# Substitutions in a minibinder against a DUF6756 family protein

The target is a DUF6756 family protein from a Pelagibius species.

Target sequence: MNTDLLANLRATVETLPAVKELESAKAQALVDNIAQKYVRDRGCIWWWENLAVAARTIDYGDSGAFGTIVKLTGPNPVVSLIVSDDEPEPWPVFKGPLSDVLHVVGEQWFFEYLLVDETENWCIFDTHHNRLVIAGDL

Starting binder sequence: MKKLSIKDIKEAYRIKKSFKQLRGKGLSPEEIYEYFKEIPGVDVDDVSKEEFVELFDKLMDDPEKITVEEIEKLKKFAMNTVKVIKKIEKR

All structures and binding effects described here are computed, not measured.

## The target's Glu107 to Phe110 stretch

The first variant applies p.Tyr35Phe and p.Val82Thr to the starting binder, the initial baseline. Tyr35, in helix 2, has no stable target contact, while Val82, in helix 4, rests against target Glu107 and Gln108. Put simply, the pair is predicted to make the binder hold less tightly, and it is dropped. Thr82 keeps Glu107 but loses Gln108. A hydroxyl in place of a methyl may pack less well here, although an effect of Phe35 cannot be excluded.

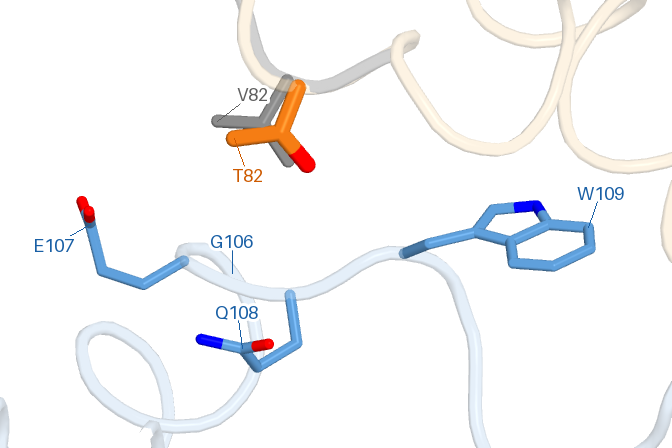
Binder p.Val82Thr, old side chain in gray and new in orange, with target Gly106, Glu107, Gln108 and Trp109 in blue. Throughout, dashed lines are the polar contacts of just the one model drawn; the text counts only contacts that most of the models share.

The next substitutions are p.Arg14Glu and p.Ala78Ile. Binder Arg14, in helix 1, forms a salt bridge with target Asp85 and lies against Trp109 and Phe110; binder Ala78 also meets Trp109. The predicted result is a large setback. No reliable bound arrangement emerges. Glutamate could repel Asp85, and isoleucine could crowd the tryptophan.

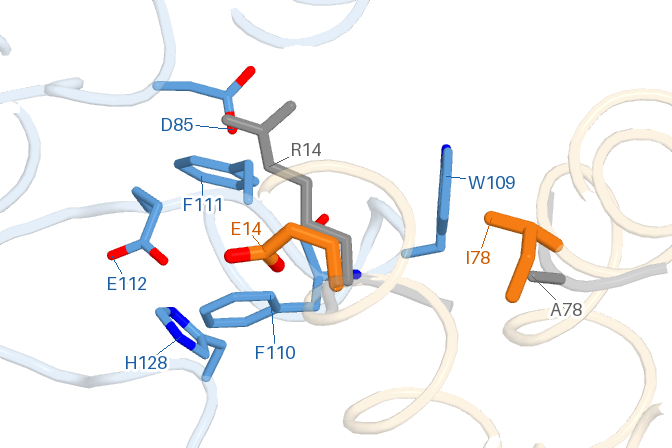
Binder p.Arg14Glu and p.Ala78Ile, overlaid on the baseline pose, with target Asp85, Trp109 and Phe110.

Another variant combines p.Lys20Asn and p.Val82Ile. Binder Lys20 touches target Asp62 and Asn130, and Val82 touches target Glu107 and Gln108. The computation points to probably no real difference in affinity, so the baseline stays. Asn20 has no lasting contact and binder Arg23 loses its salt bridge to Asp62, while Ile82 meets target Gln108 and Trp109. Losses and gains may cancel.

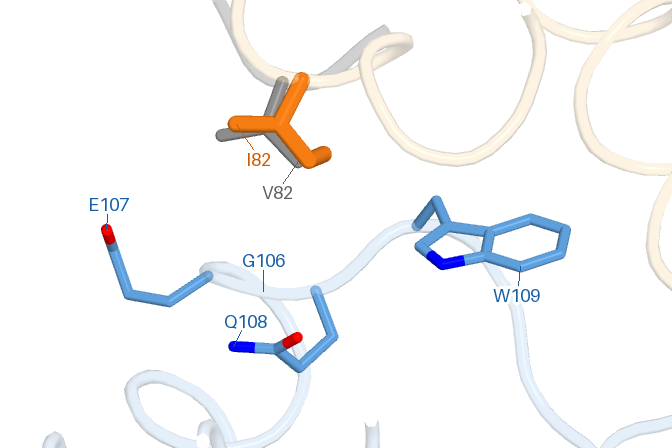
Binder p.Val82Ile with target Glu107, Gln108 and Trp109.

## Around target Tyr60 and Asp126

Substitution p.Lys17Glu comes with p.Glu54Ser. Binder Lys17 forms a salt bridge with target Asp126, hydrogen-bonds to Tyr60 and the Thr127 backbone, and lies against Phe110 and Asn130. Binder Glu54, in helix 3, has no stable contact. In the presence of both substitutions, modelled binding appears diminished. Glu17 touches target Phe110 and His128 but loses the lysine's polar bonds, plausibly because a carboxylate is poorly suited to a site beside Asp126.

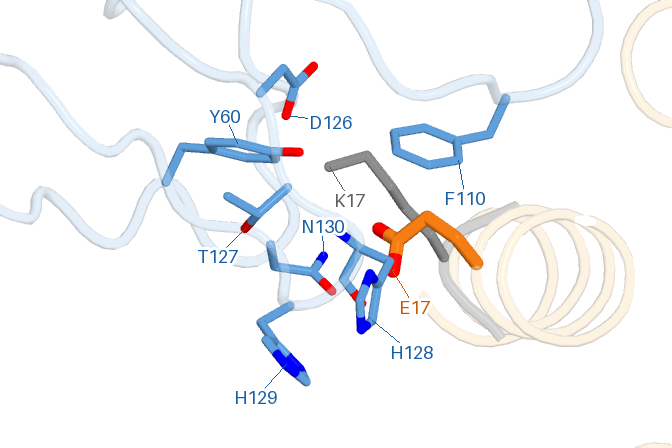
Binder p.Lys17Glu with target Tyr60, Phe110, Asp126 and His128.

The same p.Lys17Glu, again replacing the partner of target Asp126, is next paired with p.Ile9Val, at a position without steady contact. The model suggests that this pair hinders recognition of the target. Val9 reaches target Trp46 and Glu17 hydrogen-bonds to target Asn130, but the Asp126 bridge is again absent. The charge reversal shared by both variants is the likeliest cause.

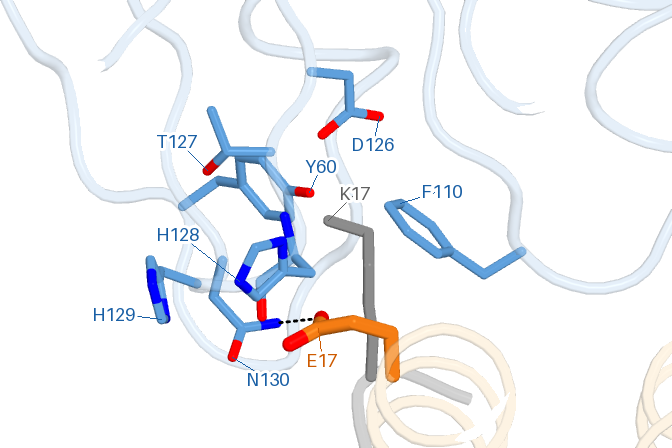
Binder p.Lys17Glu with target Tyr60, Asp126, His128 and Asn130.

## Binder helices 1 and 4

In the variant with p.Ile15Met and p.Ala78Ile, both original residues face target Trp109: Ile15 grazes it and Ala78 sits against it. Following these substitutions, the binder is expected to bind more weakly. Ile78 still meets Trp109, Met15 has no stable contact, and binder Lys20 loses target Asp62 and Asn130. Extra bulk at position 78 may disturb the fit, though neither Ile78 variant isolates it.

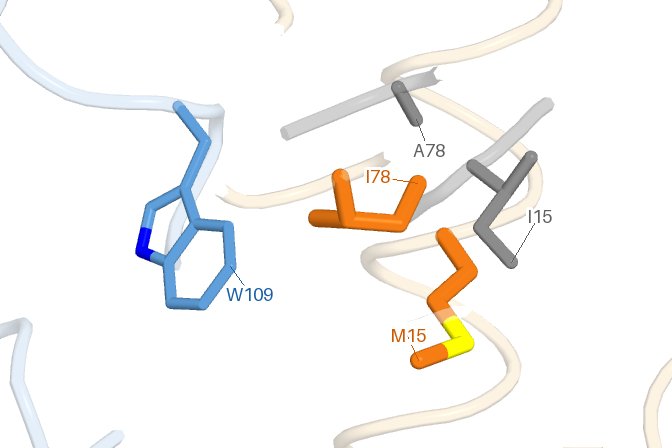
Binder p.Ala78Ile and p.Ile15Met with target Trp109.

Substitutions p.Tyr13Arg and p.Val82Arg replace a ring lying against target His128 and His129 and a small side chain beside target Glu107 and Gln108. In short, they are predicted to make the binder hold far less tightly. The model finds no dependable pose. Long, charged side chains may be unable to reproduce the packing at one or both sites.

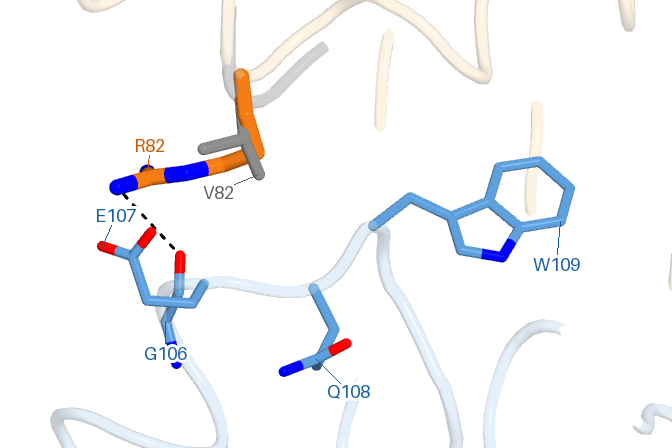
Binder p.Val82Arg with target Glu107, Gln108 and Trp109.

Next, p.Lys17Leu replaces the lysine bonded to target Tyr60, Asp126 and Thr127, and p.Thr81Lys changes a residue without stable contact. The computed outcome is a major setback. The binder cannot be placed with confidence. Leucine's side chain cannot donate hydrogen bonds, which may explain the loss, but Lys81 could also contribute.

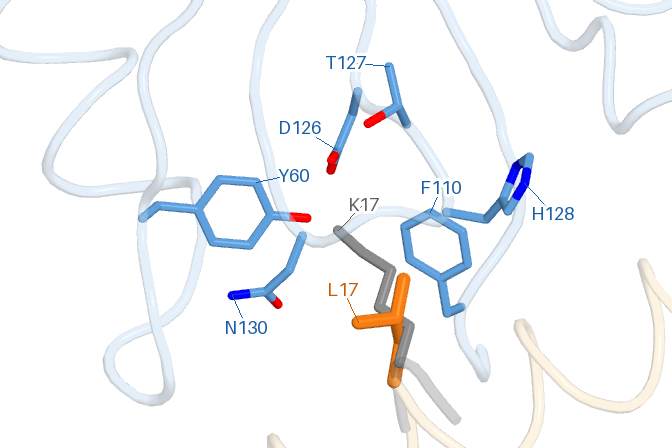
Binder p.Lys17Leu with target Tyr60, Asp126 and Thr127.

Substitution p.Ile9Val returns alongside p.Lys86Met. Binder Ile9 has no steady partner, whereas Lys86 forms a salt bridge with target Glu107. The prediction reads as a probable loss in affinity. Val9 makes no lasting contact here and Met86 only brushes Glu107, so the missing charge pair is the likely reason.

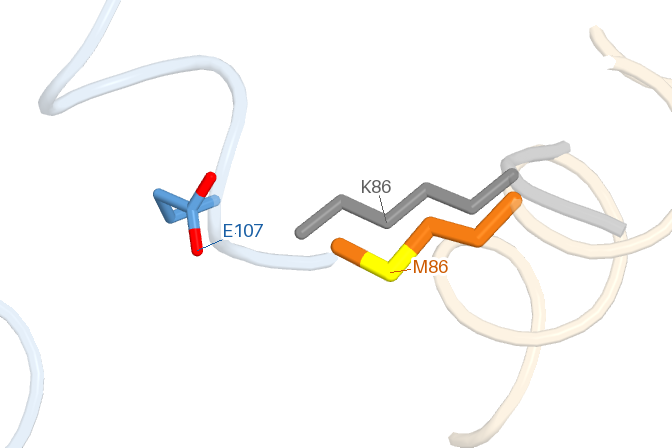
Binder p.Lys86Met with target Glu107.

Substitutions p.Ser18Tyr and p.Met79Phe both lie by target Trp109, which Ser18 skims and Met79 rests against. With both present, predicted binding appears sharply diminished. No convincing complex forms in the model, perhaps because there is too little room for added rings around the tryptophan.

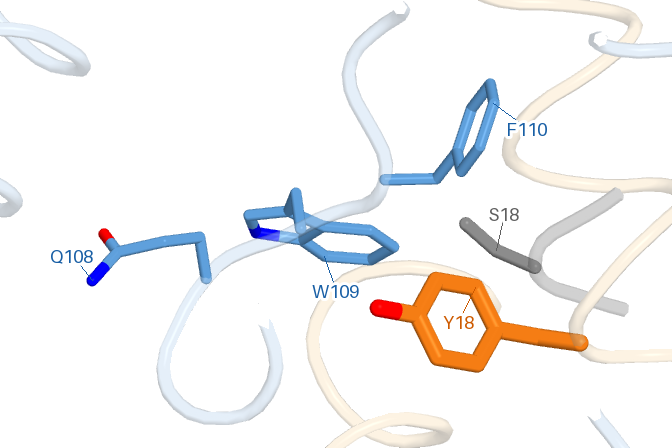
Binder p.Ser18Tyr with target Gln108, Trp109 and Phe110.

Still on the starting baseline, p.Met60Ala changes a helix 3 residue with no stable target contact, and p.Met79Gln changes the methionine against target Trp109. The model suggests that the pair greatly enhances recognition, and this variant becomes the baseline. Gln79 stays on Trp109, while binder Ile6 and Lys7 gain target Glu87 and binder Ile9 gains target Ile45. Some contacts go, including the bridge from binder Lys17 to target Asp126. Glutamine offers similar reach with a polar tip and may let helix 1 settle differently, but its effect cannot be separated from that of Ala60.

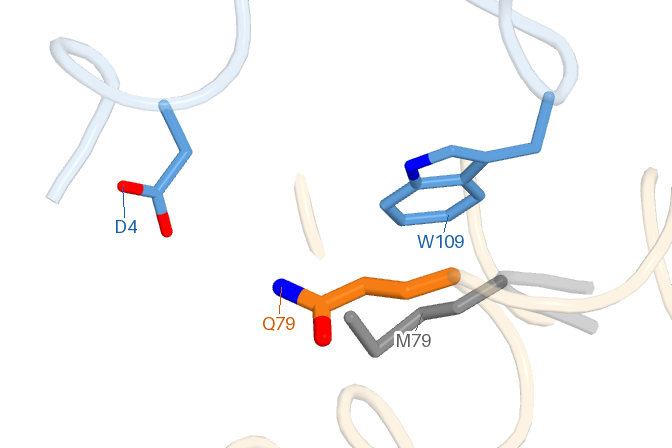
Binder p.Met79Gln with target Asp4 and Trp109.

## Along the face of binder helix 1

On this baseline, p.Asp8Glu accompanies p.Lys17Arg. Binder Asp8 has no stable contact; Lys17 now hydrogen-bonds to target Tyr60, Asn130 and the Thr127 backbone and lies against Phe110 and His128. Following these substitutions, the binder is predicted to bind more strongly, and both are carried forward. Arg17 keeps those partners except Thr127, so the contacts do not explain the gain. Its flat guanidinium group may suit the neighbouring rings while preserving the positive charge.

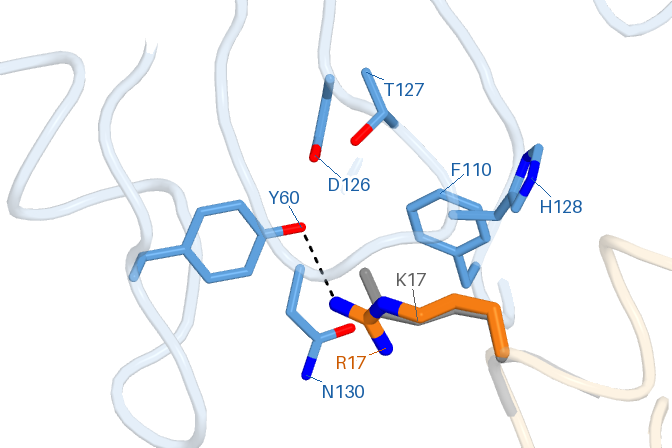
Binder p.Lys17Arg with target Tyr60, Phe110, His128 and Asn130.

The next variant carries p.Ile9Phe and p.Lys20Ile, at residues touching target Ile45 and Asn130, respectively. Put simply, the modelled binder holds far less tightly. The pose shifts, with Phe9 on target Trp46 and His128 and Ile20 on target Asp62, and binder Ile6 and Lys7 lose target Glu87. The larger ring may pull helix 1 out of its favored position.

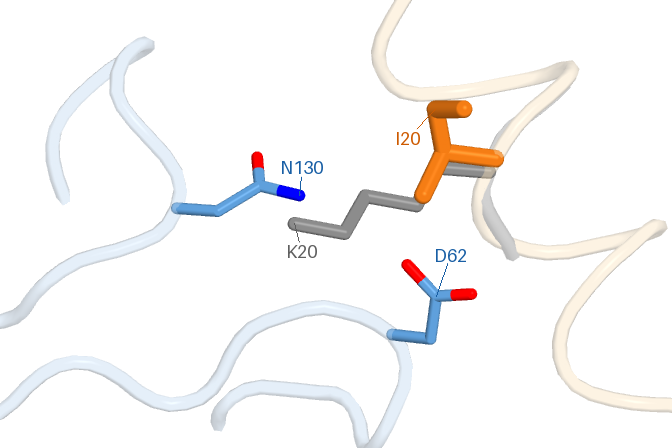
Binder p.Lys20Ile with target Asp62 and Asn130, the baseline binder overlaid on the variant's pose.

Substitution p.Lys10Tyr is paired with p.Gln79Leu. Binder Lys10 forms a salt bridge with target Glu87, hydrogen-bonds to the Ser84 backbone and touches Ile45, Trp46 and Asp85; binder Gln79 meets target Met1 and Trp109. Overall, the prediction is a large setback. In a shifted pose, Tyr10 hydrogen-bonds to target Asp85 and the Glu112 backbone, and Leu79 keeps only Trp109. The new bonds apparently do not replace the lysine's charged anchor.

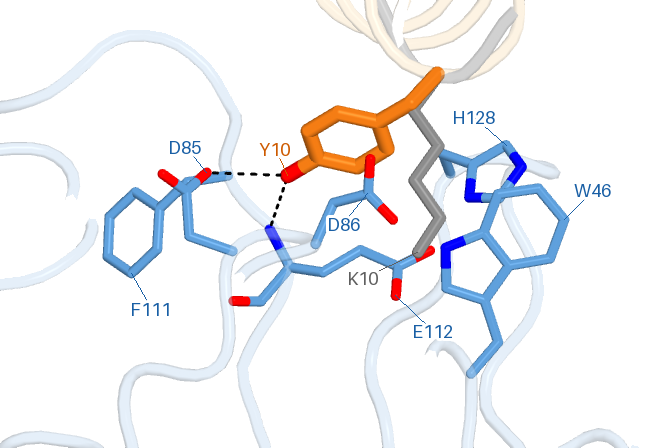
Binder p.Lys10Tyr with target Asp85, Asp86, Glu112 and His128, the baseline binder overlaid on the variant's pose.

With p.Tyr13Ile and p.Lys83Arg, the residues replaced are a tyrosine against target Trp46 and His128 and a lysine without steady contact. The model's reading is probably a large loss in affinity. No trustworthy pose results. Since the Arg13 variant behaves likewise, position 13 may need its aromatic ring.

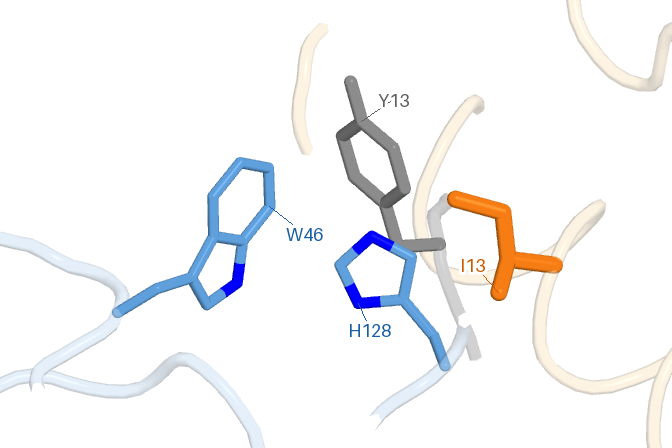
Binder p.Tyr13Ile with target Trp46 and His128.

Another variant introduces p.Glu11Leu and p.Ser18Asn. Binder Glu11 has no stable contact, and Ser18 now rests against target Trp109. In their presence, computed binding appears enhanced, and both substitutions join the baseline. Asn18 contacts target Trp109 and Phe110 and hydrogen-bonds to the Phe110 backbone, while Leu11 grazes Trp109. Asparagine seems long enough to reach the backbone without the bulk of tyrosine, although Leu11 may share the credit.

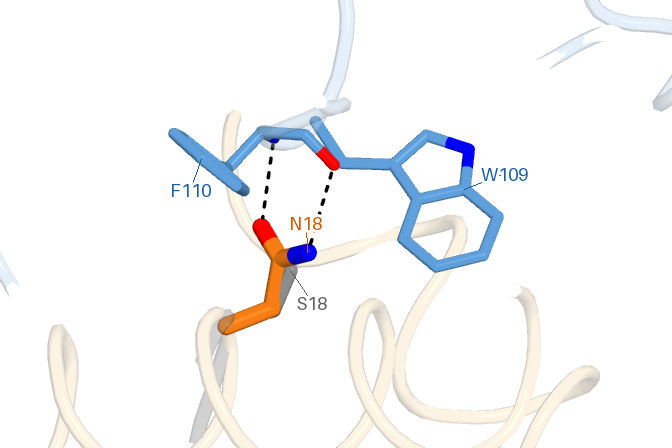
Binder p.Ser18Asn with target Trp109 and Phe110.

## The target's Ser84 to Glu87 loop

Substitutions p.Ile9Met and p.Lys10Thr alter neighbours that both touch target Ile45, with Lys10 also bonded to target Ser84 and Glu87. The model suggests that they strongly hinder recognition. The binder shifts, leaving Met9 without stable contact and Thr10 against target Asp86. Threonine is short and uncharged, and probably cannot hold the loop as lysine does.

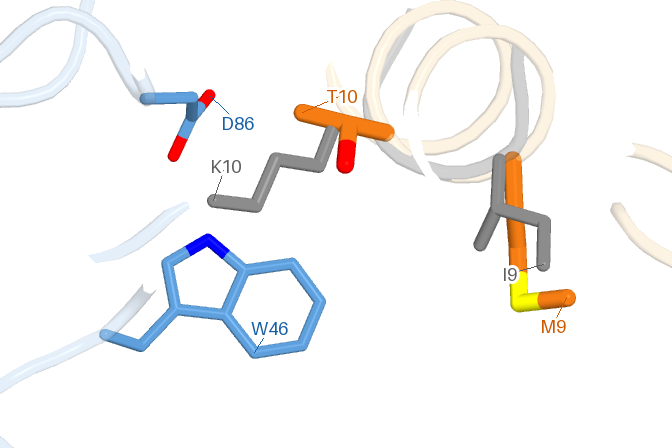
Binder p.Lys10Thr and p.Ile9Met with target Trp46 and Asp86, the baseline binder overlaid on the variant's pose.

Next, p.Lys10Ile replaces the same loop-binding lysine, and p.Arg17Lys reverts the arginine bonded to target Tyr60 and Asn130. Following these changes, the binder is expected to bind much more weakly. The pose moves, with Ile10 on target Trp46 and Asp86 and Lys17 bridging to target Asp126. Because an earlier baseline accommodates Lys17, the loss of Lys10 is the likelier main cause.

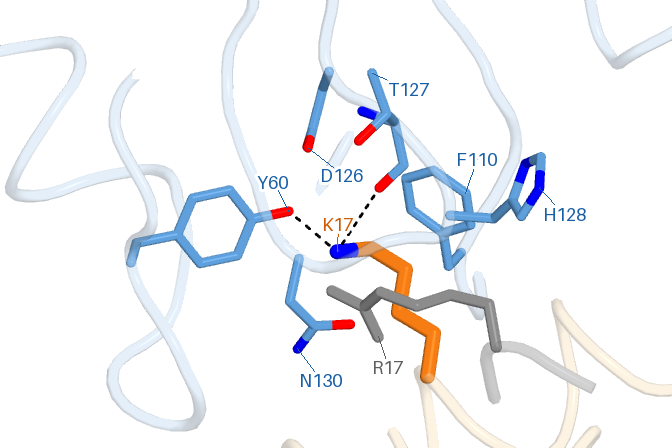
Binder p.Arg17Lys with target Tyr60, Asp126, Thr127 and Asn130.

Substitutions p.Lys10Arg and p.Arg14Lys exchange two positive residues. Binder Lys10 bonds to target Ser84 and Glu87, while Arg14 touches target Leu5, Trp109, Phe110 and Phe111 and hydrogen-bonds to the Trp109 and Phe110 backbones. In plain terms, the exchange is predicted to make the binder hold far less tightly. Arg10 keeps both loop bonds but loses target Trp46, and Lys14 trades the backbone bonds for a salt bridge with target Asp85. Side-chain shape and hydrogen-bond geometry therefore seem to matter beyond charge.

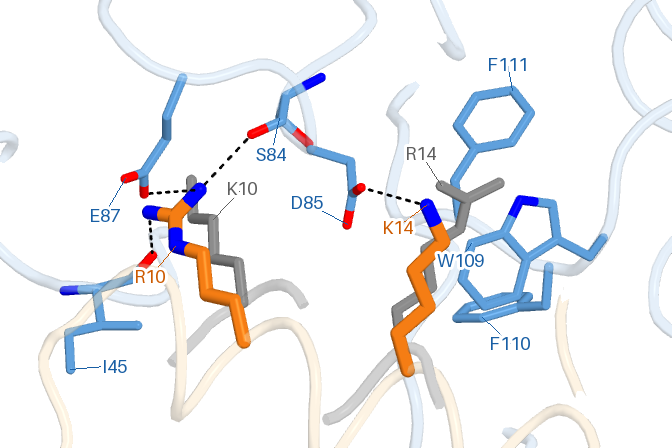
Binder p.Arg14Lys and p.Lys10Arg with target Ser84, Asp85, Glu87, Trp109 and Phe110.

## The interface as a whole

The best design carries p.Asp8Glu, p.Glu11Leu, p.Lys17Arg, p.Ser18Asn, p.Met60Ala and p.Met79Gln. It is predicted to bind far better than the starting binder, with a confidently modelled interface.

Final binder sequence: MKKLSIKEIKLAYRIKRNFKQLRGKGLSPEEIYEYFKEIPGVDVDDVSKEEFVELFDKLADDPEKITVEEIEKLKKFAQNTVKVIKKIEKR

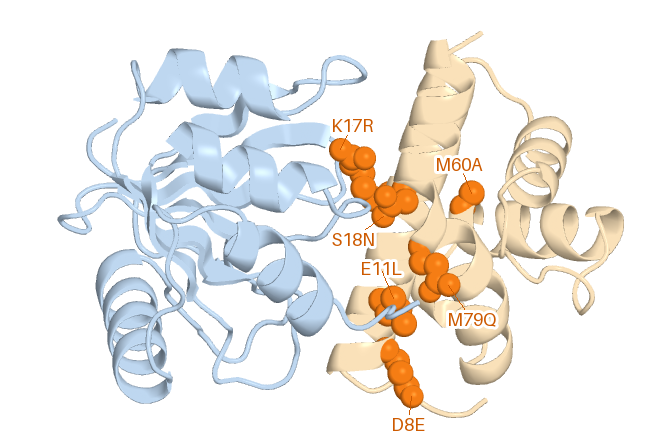
The final complex, with the target in pale blue, the binder in pale orange and side chains that differ from the start as orange spheres.

The predictions favor an interface carried mainly by binder helix 1, although paired substitutions make each positional preference an inference. Position 10 favors lysine, which links the target's Ser84 backbone and Glu87, supported by binder Ile6, Lys7 and Ile9 around target Ile45 and Glu87. Position 13 favors an aromatic ring against target Trp46 and His128. Arginine suits position 14, at the target's Trp109 and Phe110 backbone, and position 17, at target Tyr60 and Asn130. A compact amide at position 18 adds a bond to the target's Phe110 backbone.

In helix 4, binder Lys75, Ala78, Gln79 and Val82 gather around target Trp109, with a small residue favored at 78, glutamine at 79 and a branched hydrophobic residue at 82. The predictions argue against acidic residues at 14 or 17, leucine at 17, added rings at 9, 18 or 79, and replacing Lys10 or Tyr13. Even a swap that preserves charge at 10 and 14 is disfavored.